Student: The target is bacteriohemerythrin from Sunxiuqinia, with this sequence: MATANTIHWKDKYSIGNKSIDSDHMKLFEIYNQLVELVNMGYNKSTFSEALSKMTDYSIYHFKKEEEYMEKMMYPDLNMHKKEHRSYILKISYFNANFSTNNPPNALHIMKFIEEWWKTHIQKIDPEYEYFKKSNHLKVRYQTLKF

The starting antibody Fv is: VH: QVQLVQSGAEVKKPGSSVKVSCKASGGTFDLLGISWVRQAPGQGLEWMGSIRRFLGKINYAQKFQGRVTITADESTSTAYMELSSLRSEDTAVYYCARFLYGDLNHWGQGTLVTVSS VL: DIQMTQSPSSVSASVGDRVTITCRASQGILKYLNWYQQKPGKAPKLLIYAASRLQSGVPSRFSGSGSGTDFTLTISSLQPEDFATYYCQQDLHFYTFGQGTKVEIK

Modelled complex:
Amino acid sequence: MATANTIHWKDKYSIGNKSIDSDHMKLFEIYNQLVELVNMGYNKSTFSEALSKMTDYSIYHFKKEEEYMEKMMYPDLNMHKKEHRSYILKISYFNANFSTNNPPNALHIMKFIEEWWKTHIQKIDPEYEYFKKSNHLKVRYQTLKF
Amino acid sequence: QVQLVQSGAEVKKPGSSVKVSCKASGGTFDLLGISWVRQAPGQGLEWMGSIRRFLGKINYAQKFQGRVTITADESTSTAYMELSSLRSEDTAVYYCARFLYGDLNHWGQGTLVTVSS
Amino acid sequence: DIQMTQSPSSVSASVGDRVTITCRASQGILKYLNWYQQKPGKAPKLLIYAASRLQSGVPSRFSGSGSGTDFTLTISSLQPEDFATYYCQQDLHFYTFGQGTKVEIK
């Protein structure tokens, strides 16, 4: 019988930013609560509400990240925002269709969420921390030359 | 930091309506979930309803269905709760509270609504 | 609706005492349970979320435990500022509050 898997926080998920890492830890906690609901077989209404809770937190977190990237003048900000918008649209689509006569499979939704967040945290988010470190050195060096 | 500031106390007659406002600051209102909770004098807390603006969802407690209307104005970052057909047992402090993923983590100061003839 | 029943309705205690408040749900709610503190004339304040997670800025003497139907809030060593009314609240399916537990000076 297929089941959804929990995500345990590990050092490999850290991007080197304590505030952002804290948000990612909370997202894993919320995801793990969803896993528990799916594995227990709770009804559609309860799952839809739980999915809405995770979506709310994701929107909050994305806004915080985007403001952070904007302040550092991250050159790939617009591409990163598109990834955030695409995730929210996909989850909102799943949730809107969950109340229909032919709802999307809850395990499919959980697999999408797990894969998306693992990839986003490990491959996408670290890039703005890499840029920030590199940009601080370049900006400081160029200022001294003037 | 999110701050919620509510409209002032009101005295109402039975059969009338009241509309309480809740202005949010310190975050984007589009990302806020707002719940309305009331507390009659000496009594416990009672959830009335909630709005999630991004998801376009409004939910009302069954007890208040048909009497309560929750709305929001994005341009002013203000949520509203209107309770109609007021009676003396509606005398209470009405709170707005922000939720992020279910827990009510920031609360307005409360609005006392007194219903008396 | 999921009903939440708190026990006891009130507690008389002294500073330094260990205080335990229980909350029972009418059906299983996993860990979708929050605890609030309310002082007279003030809005409630979130203490514990997800049954056992301490809210930022809340002293470590507060702890929560439980899962399913039975939950506990514990204050390990009561302080003068802890005299208040405490509410549990489920958030699995909308919201339901317990009736409250008043913690008073003995």

Tutor: Nothing here is measured in an assay; the structures and all effects on binding are computed predictions.

Student: Numbering sequentially along each chain, what does VL R53K do?

Tutor: This CDR-L2 arginine forms a salt bridge with target E29. The substitution is predicted to be neutral, so the starting design remains the current lead. Lysine keeps the bridge and rests against E29, suggesting that either positive side chain serves.

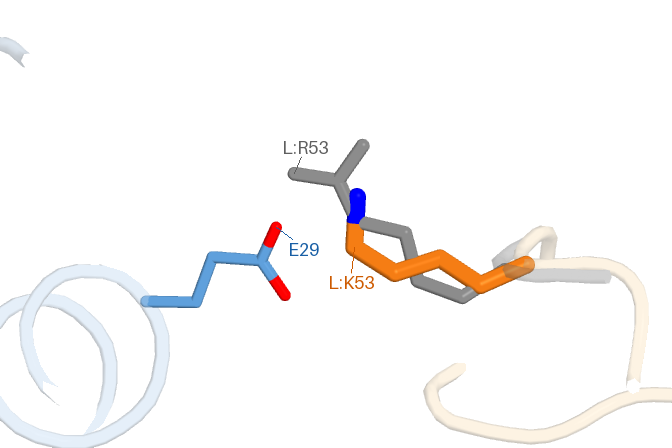
VL R53K beside target E29, with the old side chain gray, the new one orange and the target blue. Each close-up shows one of several predicted models, with close polar atoms joined by dashes; the description keeps to bonds found in a majority of the models.

Student: What about VL Y32R, in CDR-L1?

Tutor: The tyrosine only grazes target Q33, L34, A50 and K53. Predicted binding is about the same, and tyrosine stays. Arginine puts a positive charge near target K53, while VH F29 gains contact with target Y60 and some CDR-H2 contacts disappear. Gains and losses may roughly cancel.

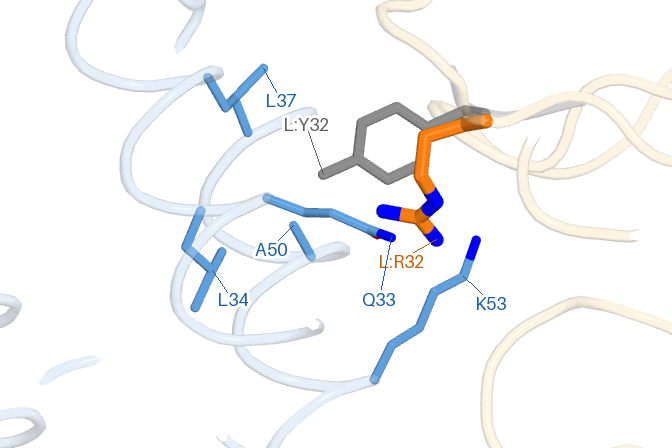
VL Y32R among target Q33, L34, L37, A50 and K53.

Student: How does VH R52K fare?

Tutor: This CDR-H2 arginine lies against target S52 and D56, forming a salt bridge with the latter. The design is predicted to bind far worse and is dropped. Lysine pairs with target E49 and D56 and hydrogen-bonds to S52, but VH K57 loses its bonds to target S48 and S52, and VL D91 its bridge to target K53. Arginine's broad charged end may organize the surrounding polar network in a way lysine cannot.

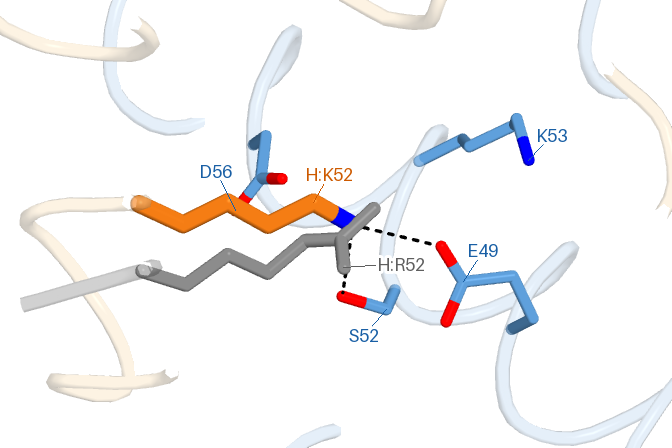
VH R52K with target E49, S52, K53 and D56.

Student: And VL Y32K?

Tutor: It replaces the same tyrosine that brushes target Q33, L34, A50 and K53. The calculation shows no real preference, leaving the current lead unchanged. Lysine hydrogen-bonds to target Q33, perhaps just compensating for the missing ring.

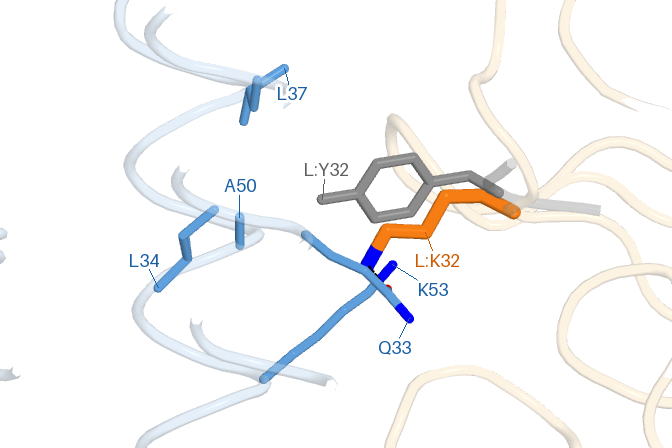
VL Y32K among target Q33, L34, L37, A50 and K53.

Student: What happens with VL F94H, in CDR-L3?

Tutor: The phenylalanine sits against target E49. The substitution is predicted to be beneficial, and this design becomes the current lead. Histidine makes no stable target contact, but VH F29 now meets target Y60, and VH R52 meets target K53 despite their like charges. Removing a hydrophobic ring from beside a carboxylate may let the loops settle better, an indirect benefit.

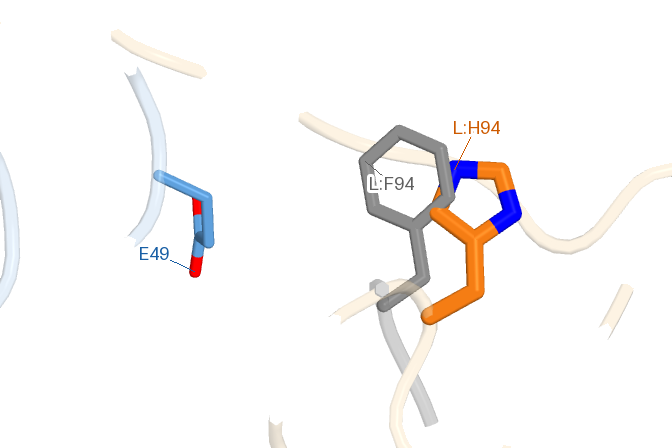
VL F94H beside target E49.

Student: What does VH L100Y do in CDR-H3?

Tutor: The leucine nestles against target Y57 and Y60. The modelled interface deteriorates, so leucine stays. Tyrosine still touches Y60 and has a backbone-to-backbone hydrogen bond with Y57, but no longer packs against that residue. The smaller aliphatic side chain probably fits these target rings better.

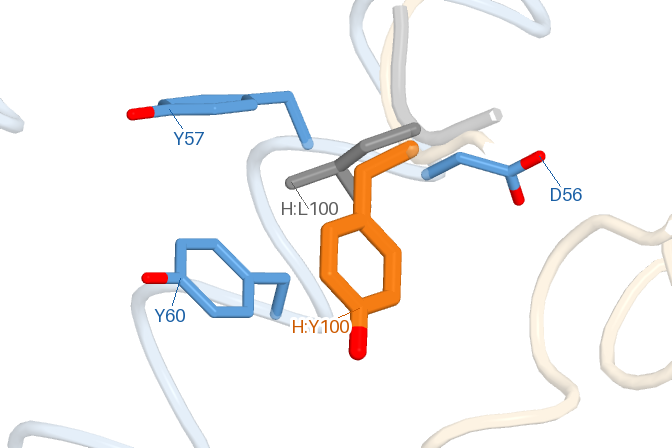
VH L100Y with target D56, Y57 and Y60.

Student: And next door, VH Y101H?

Tutor: The tyrosine contacts target I30 and K53, with a hydrogen bond to Q33 and a backbone hydrogen bond to K53. Expected affinity hardly changes, and the substitution is not kept. Histidine touches target I30 and Y57. VL Y32 gains a bond to the backbone of target Q33 while VH F29 leaves target Y60, which looks like an even trade.

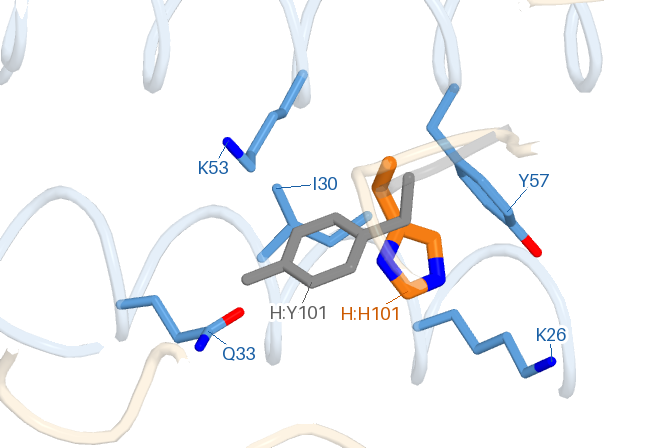
VH Y101H among target K26, I30, Q33, K53 and Y57.

Student: What comes of VH T28E?

Tutor: This CDR-H1 threonine hydrogen-bonds to target E67. The substitution is disfavored by the calculation and set aside. Glutamate replaces that bond with a negative charge near E67, so repulsion is a likely cause. VH R52 also loses contact with target K53, and VH K57 its bond to target N95.

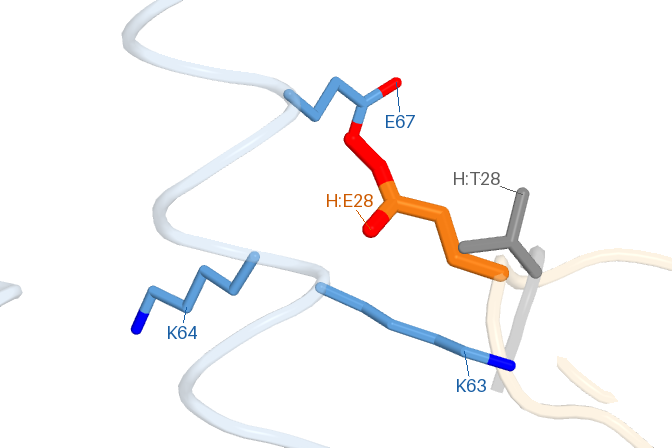
VH T28E near target K63, K64 and E67.

Student: Suppose VH T28I, VH F54L and VL K31Y come together?

Tutor: In the current lead, VH T28 bonds to target E67, VH F54 in CDR-H2 leans on target I59, and VL K31 in CDR-L1 skims target Q33. The combination is predicted to bind far worse and is discarded. The model cannot place this antibody reliably, so there are no contacts to explain the result, and no single substitution can be blamed.

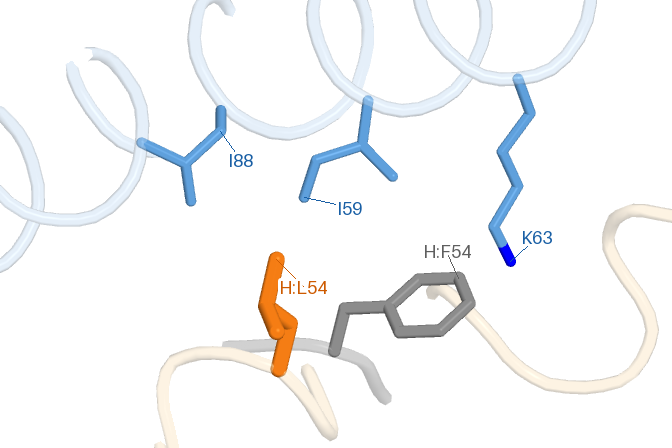
VH F54L with target I59, K63 and I88.

Student: How about VL A50V, in CDR-L2?

Tutor: The alanine only just reaches target Q33. The change is predicted to be neutral, and alanine remains. Valine makes fuller contact with Q33, but a little more hydrocarbon against a polar residue apparently adds little.

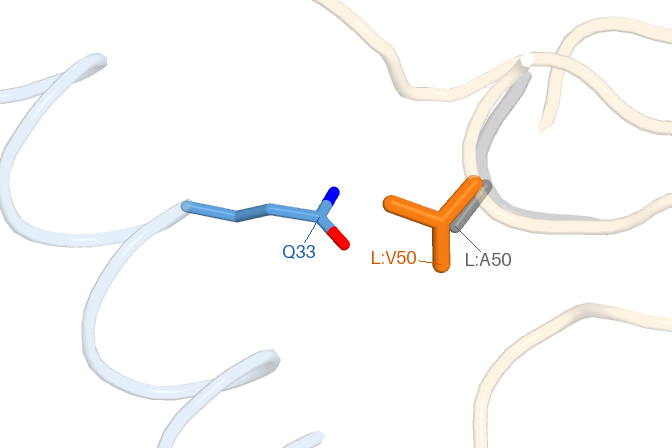
VL A50V beside target Q33.

Student: What does VL Y32R do on the current lead?

Tutor: Here the tyrosine rests against target Q33 and K53. The substitution is predicted to be strongly deleterious and is rejected. Arginine hydrogen-bonds to Q33 but brings like charge close to K53. VH R52 loses target S52, and VH K57 its bonds to target S48 and N95. The same substitution is predicted to be neutral without VL F94H, so the ring may matter more once it is snugly seated.

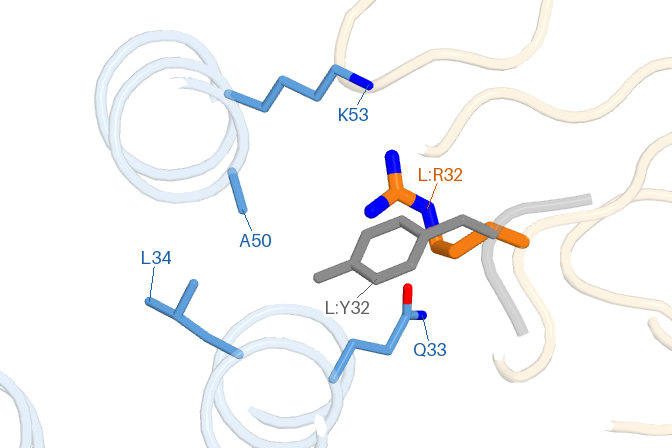
VL Y32R with target Q33, L34, A50 and K53.

Student: And VH K57R?

Tutor: This CDR-H2 lysine hydrogen-bonds to target S48, S52 and N95. The substitution is expected to reduce affinity, so lysine is retained. Arginine holds both serines but misses N95. Lysine's compact charged tip may fit better among these partners.

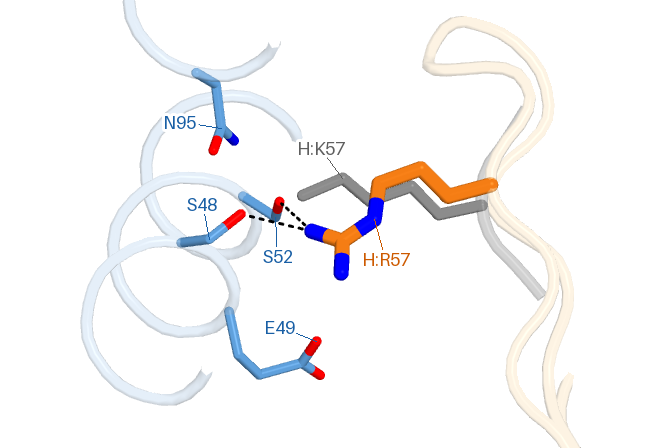
VH K57R with target S48, E49, S52 and N95.

Student: What is the prediction for VH Y101R?

Tutor: The tyrosine, as before, lies against target I30 and K53 and bonds to Q33 and K53. The modelled interface improves, making this the current lead. Arginine touches target I30 and Y57. Around it, VH L100 reaches target D56, VL Y32 bonds to the backbone of target Q33, and VL D91 presses against target K53, which VH R52 stops packing against. Histidine touches the same pair without a predicted gain, so arginine's reach or charge may be the difference.

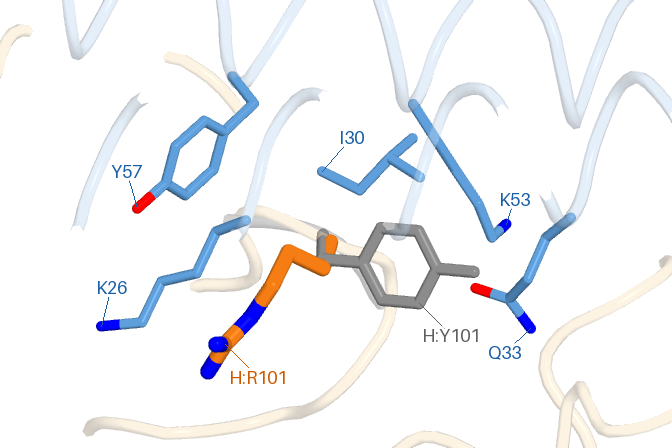
VH Y101R among target K26, I30, Q33, K53 and Y57.

Student: What about combining VH F54I, VH R101Y and VL K31N?

Tutor: VH F54 contacts target I59 and I88, VH R101 contacts target I30 and Y57, and VL K31 has a backbone hydrogen bond with target Q33. The design is heavily disfavored by the calculation, and the current lead stands. On the target, isoleucine keeps only I59, tyrosine meets K26, I30 and K53, and asparagine touches and bonds to Q33. Undoing the arginine and shrinking VH F54 could both cost something, but their effects cannot be separated.

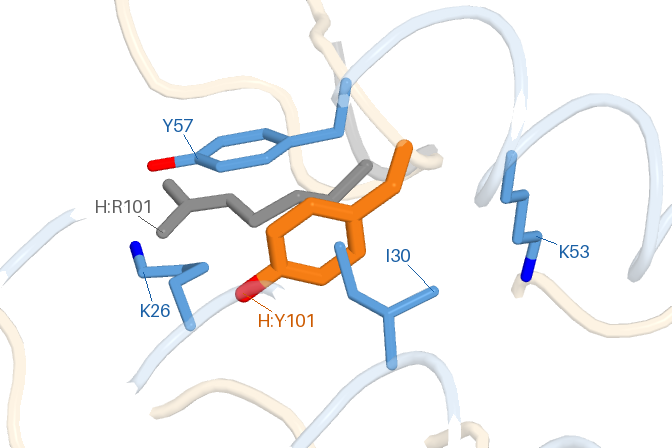
VH R101Y with target K26, I30, K53 and Y57.

Student: And VH R101F alone?

Tutor: Again the arginine starts against target I30 and Y57. This design is predicted to bind worse, so arginine stays. Phenylalanine keeps I30 but exchanges Y57 for target K26. Polar contacts shift too: VH N59 gains a bond to target E49 and VL D91 a bridge to target K53, while VH K57 loses target N95. A flexible cation seems to suit this spot better than a neutral ring.

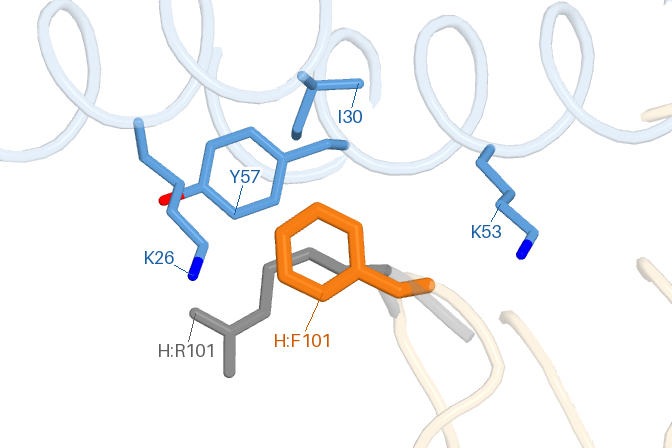
VH R101F with target K26, I30, K53 and Y57.

Student: How do VH F29G, VH R53N and VL Y95F fare together?

Tutor: VH F29 in CDR-H1 touches target Y60, and VH R53 in CDR-H2 has no lasting target contact. VL Y95 in CDR-L3 lies against target E49 and hydrogen-bonds to it and to K53. The combination is expected to enhance affinity and becomes the current lead. None of the new residues holds a steady target contact. However, VH F54 gains target D56 and Y60, and VH R52 packs against target K53 while losing a bridge to E49. VH R101 stops packing against target Y57, and VL D91 against target K53. Removing the VH F29 ring may make room for VH F54, though no substitution can be credited alone.

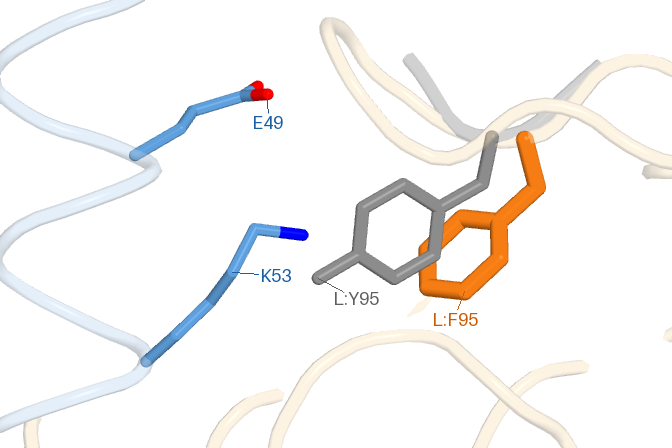
VL Y95F beside target E49 and K53.

Student: Which design is best overall?

Tutor: That one, carrying VH F29G, R53N and Y101R with VL F94H and Y95F. It is predicted to bind far better than the start, with a confidently modelled interface. Its sequence is: VH: QVQLVQSGAEVKKPGSSVKVSCKASGGTGDLLGISWVRQAPGQGLEWMGSIRNFLGKINYAQKFQGRVTITADESTSTAYMELSSLRSEDTAVYYCARFLRGDLNHWGQGTLVTVSS VL: DIQMTQSPSSVSASVGDRVTITCRASQGILKYLNWYQQKPGKAPKLLIYAASRLQSGVPSRFSGSGSGTDFTLTISSLQPEDFATYYCQQDLHHFTFGQGTKVEIK

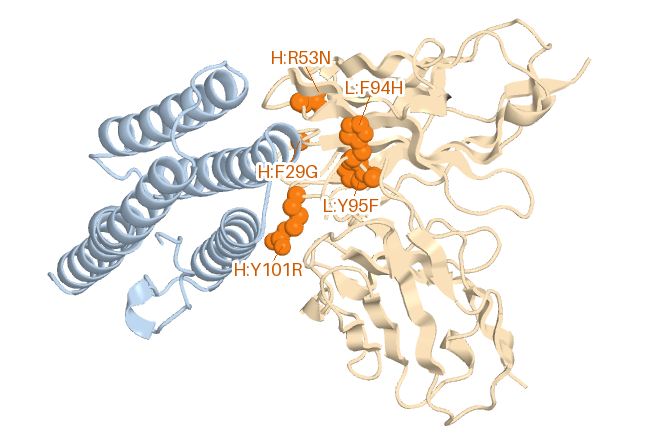
The final complex, with the target pale blue, the binder pale orange and side chains that differ from the start as orange spheres.

Student: So what does this target want from a binder?

Tutor: The predictions favor hydrophobic packing around a closely fitted polar network. VH L100 and F54 cover the target patch of D56, Y57, I59 and Y60, flanked by VH L32 and L55, while VL L30 covers target E36, L37 and M40. Leucine is preferred to tyrosine at VH 100. A ring looks useful at VH 54, though its replacements appear only in combinations.

The polar network calls for arginine at VH 52, pairing with target D56, and lysine at VH 57, bonding to target S48 and S52. Target K53 is met by VL D91 and the ring of VL Y32. Arginine is favored at VH 101, where in the final model it touches target I30 and forms a salt bridge with E29. VL 53 also pairs with E29 and accepts either arginine or lysine. At VL 94, near target E49, histidine is preferred to phenylalanine.

The predictions argue against negative charge at VH 28 near target E67, arginine replacing a well-seated VL Y32, and swapping arginine and lysine at VH 52 or 57, where shape appears to matter as well as charge.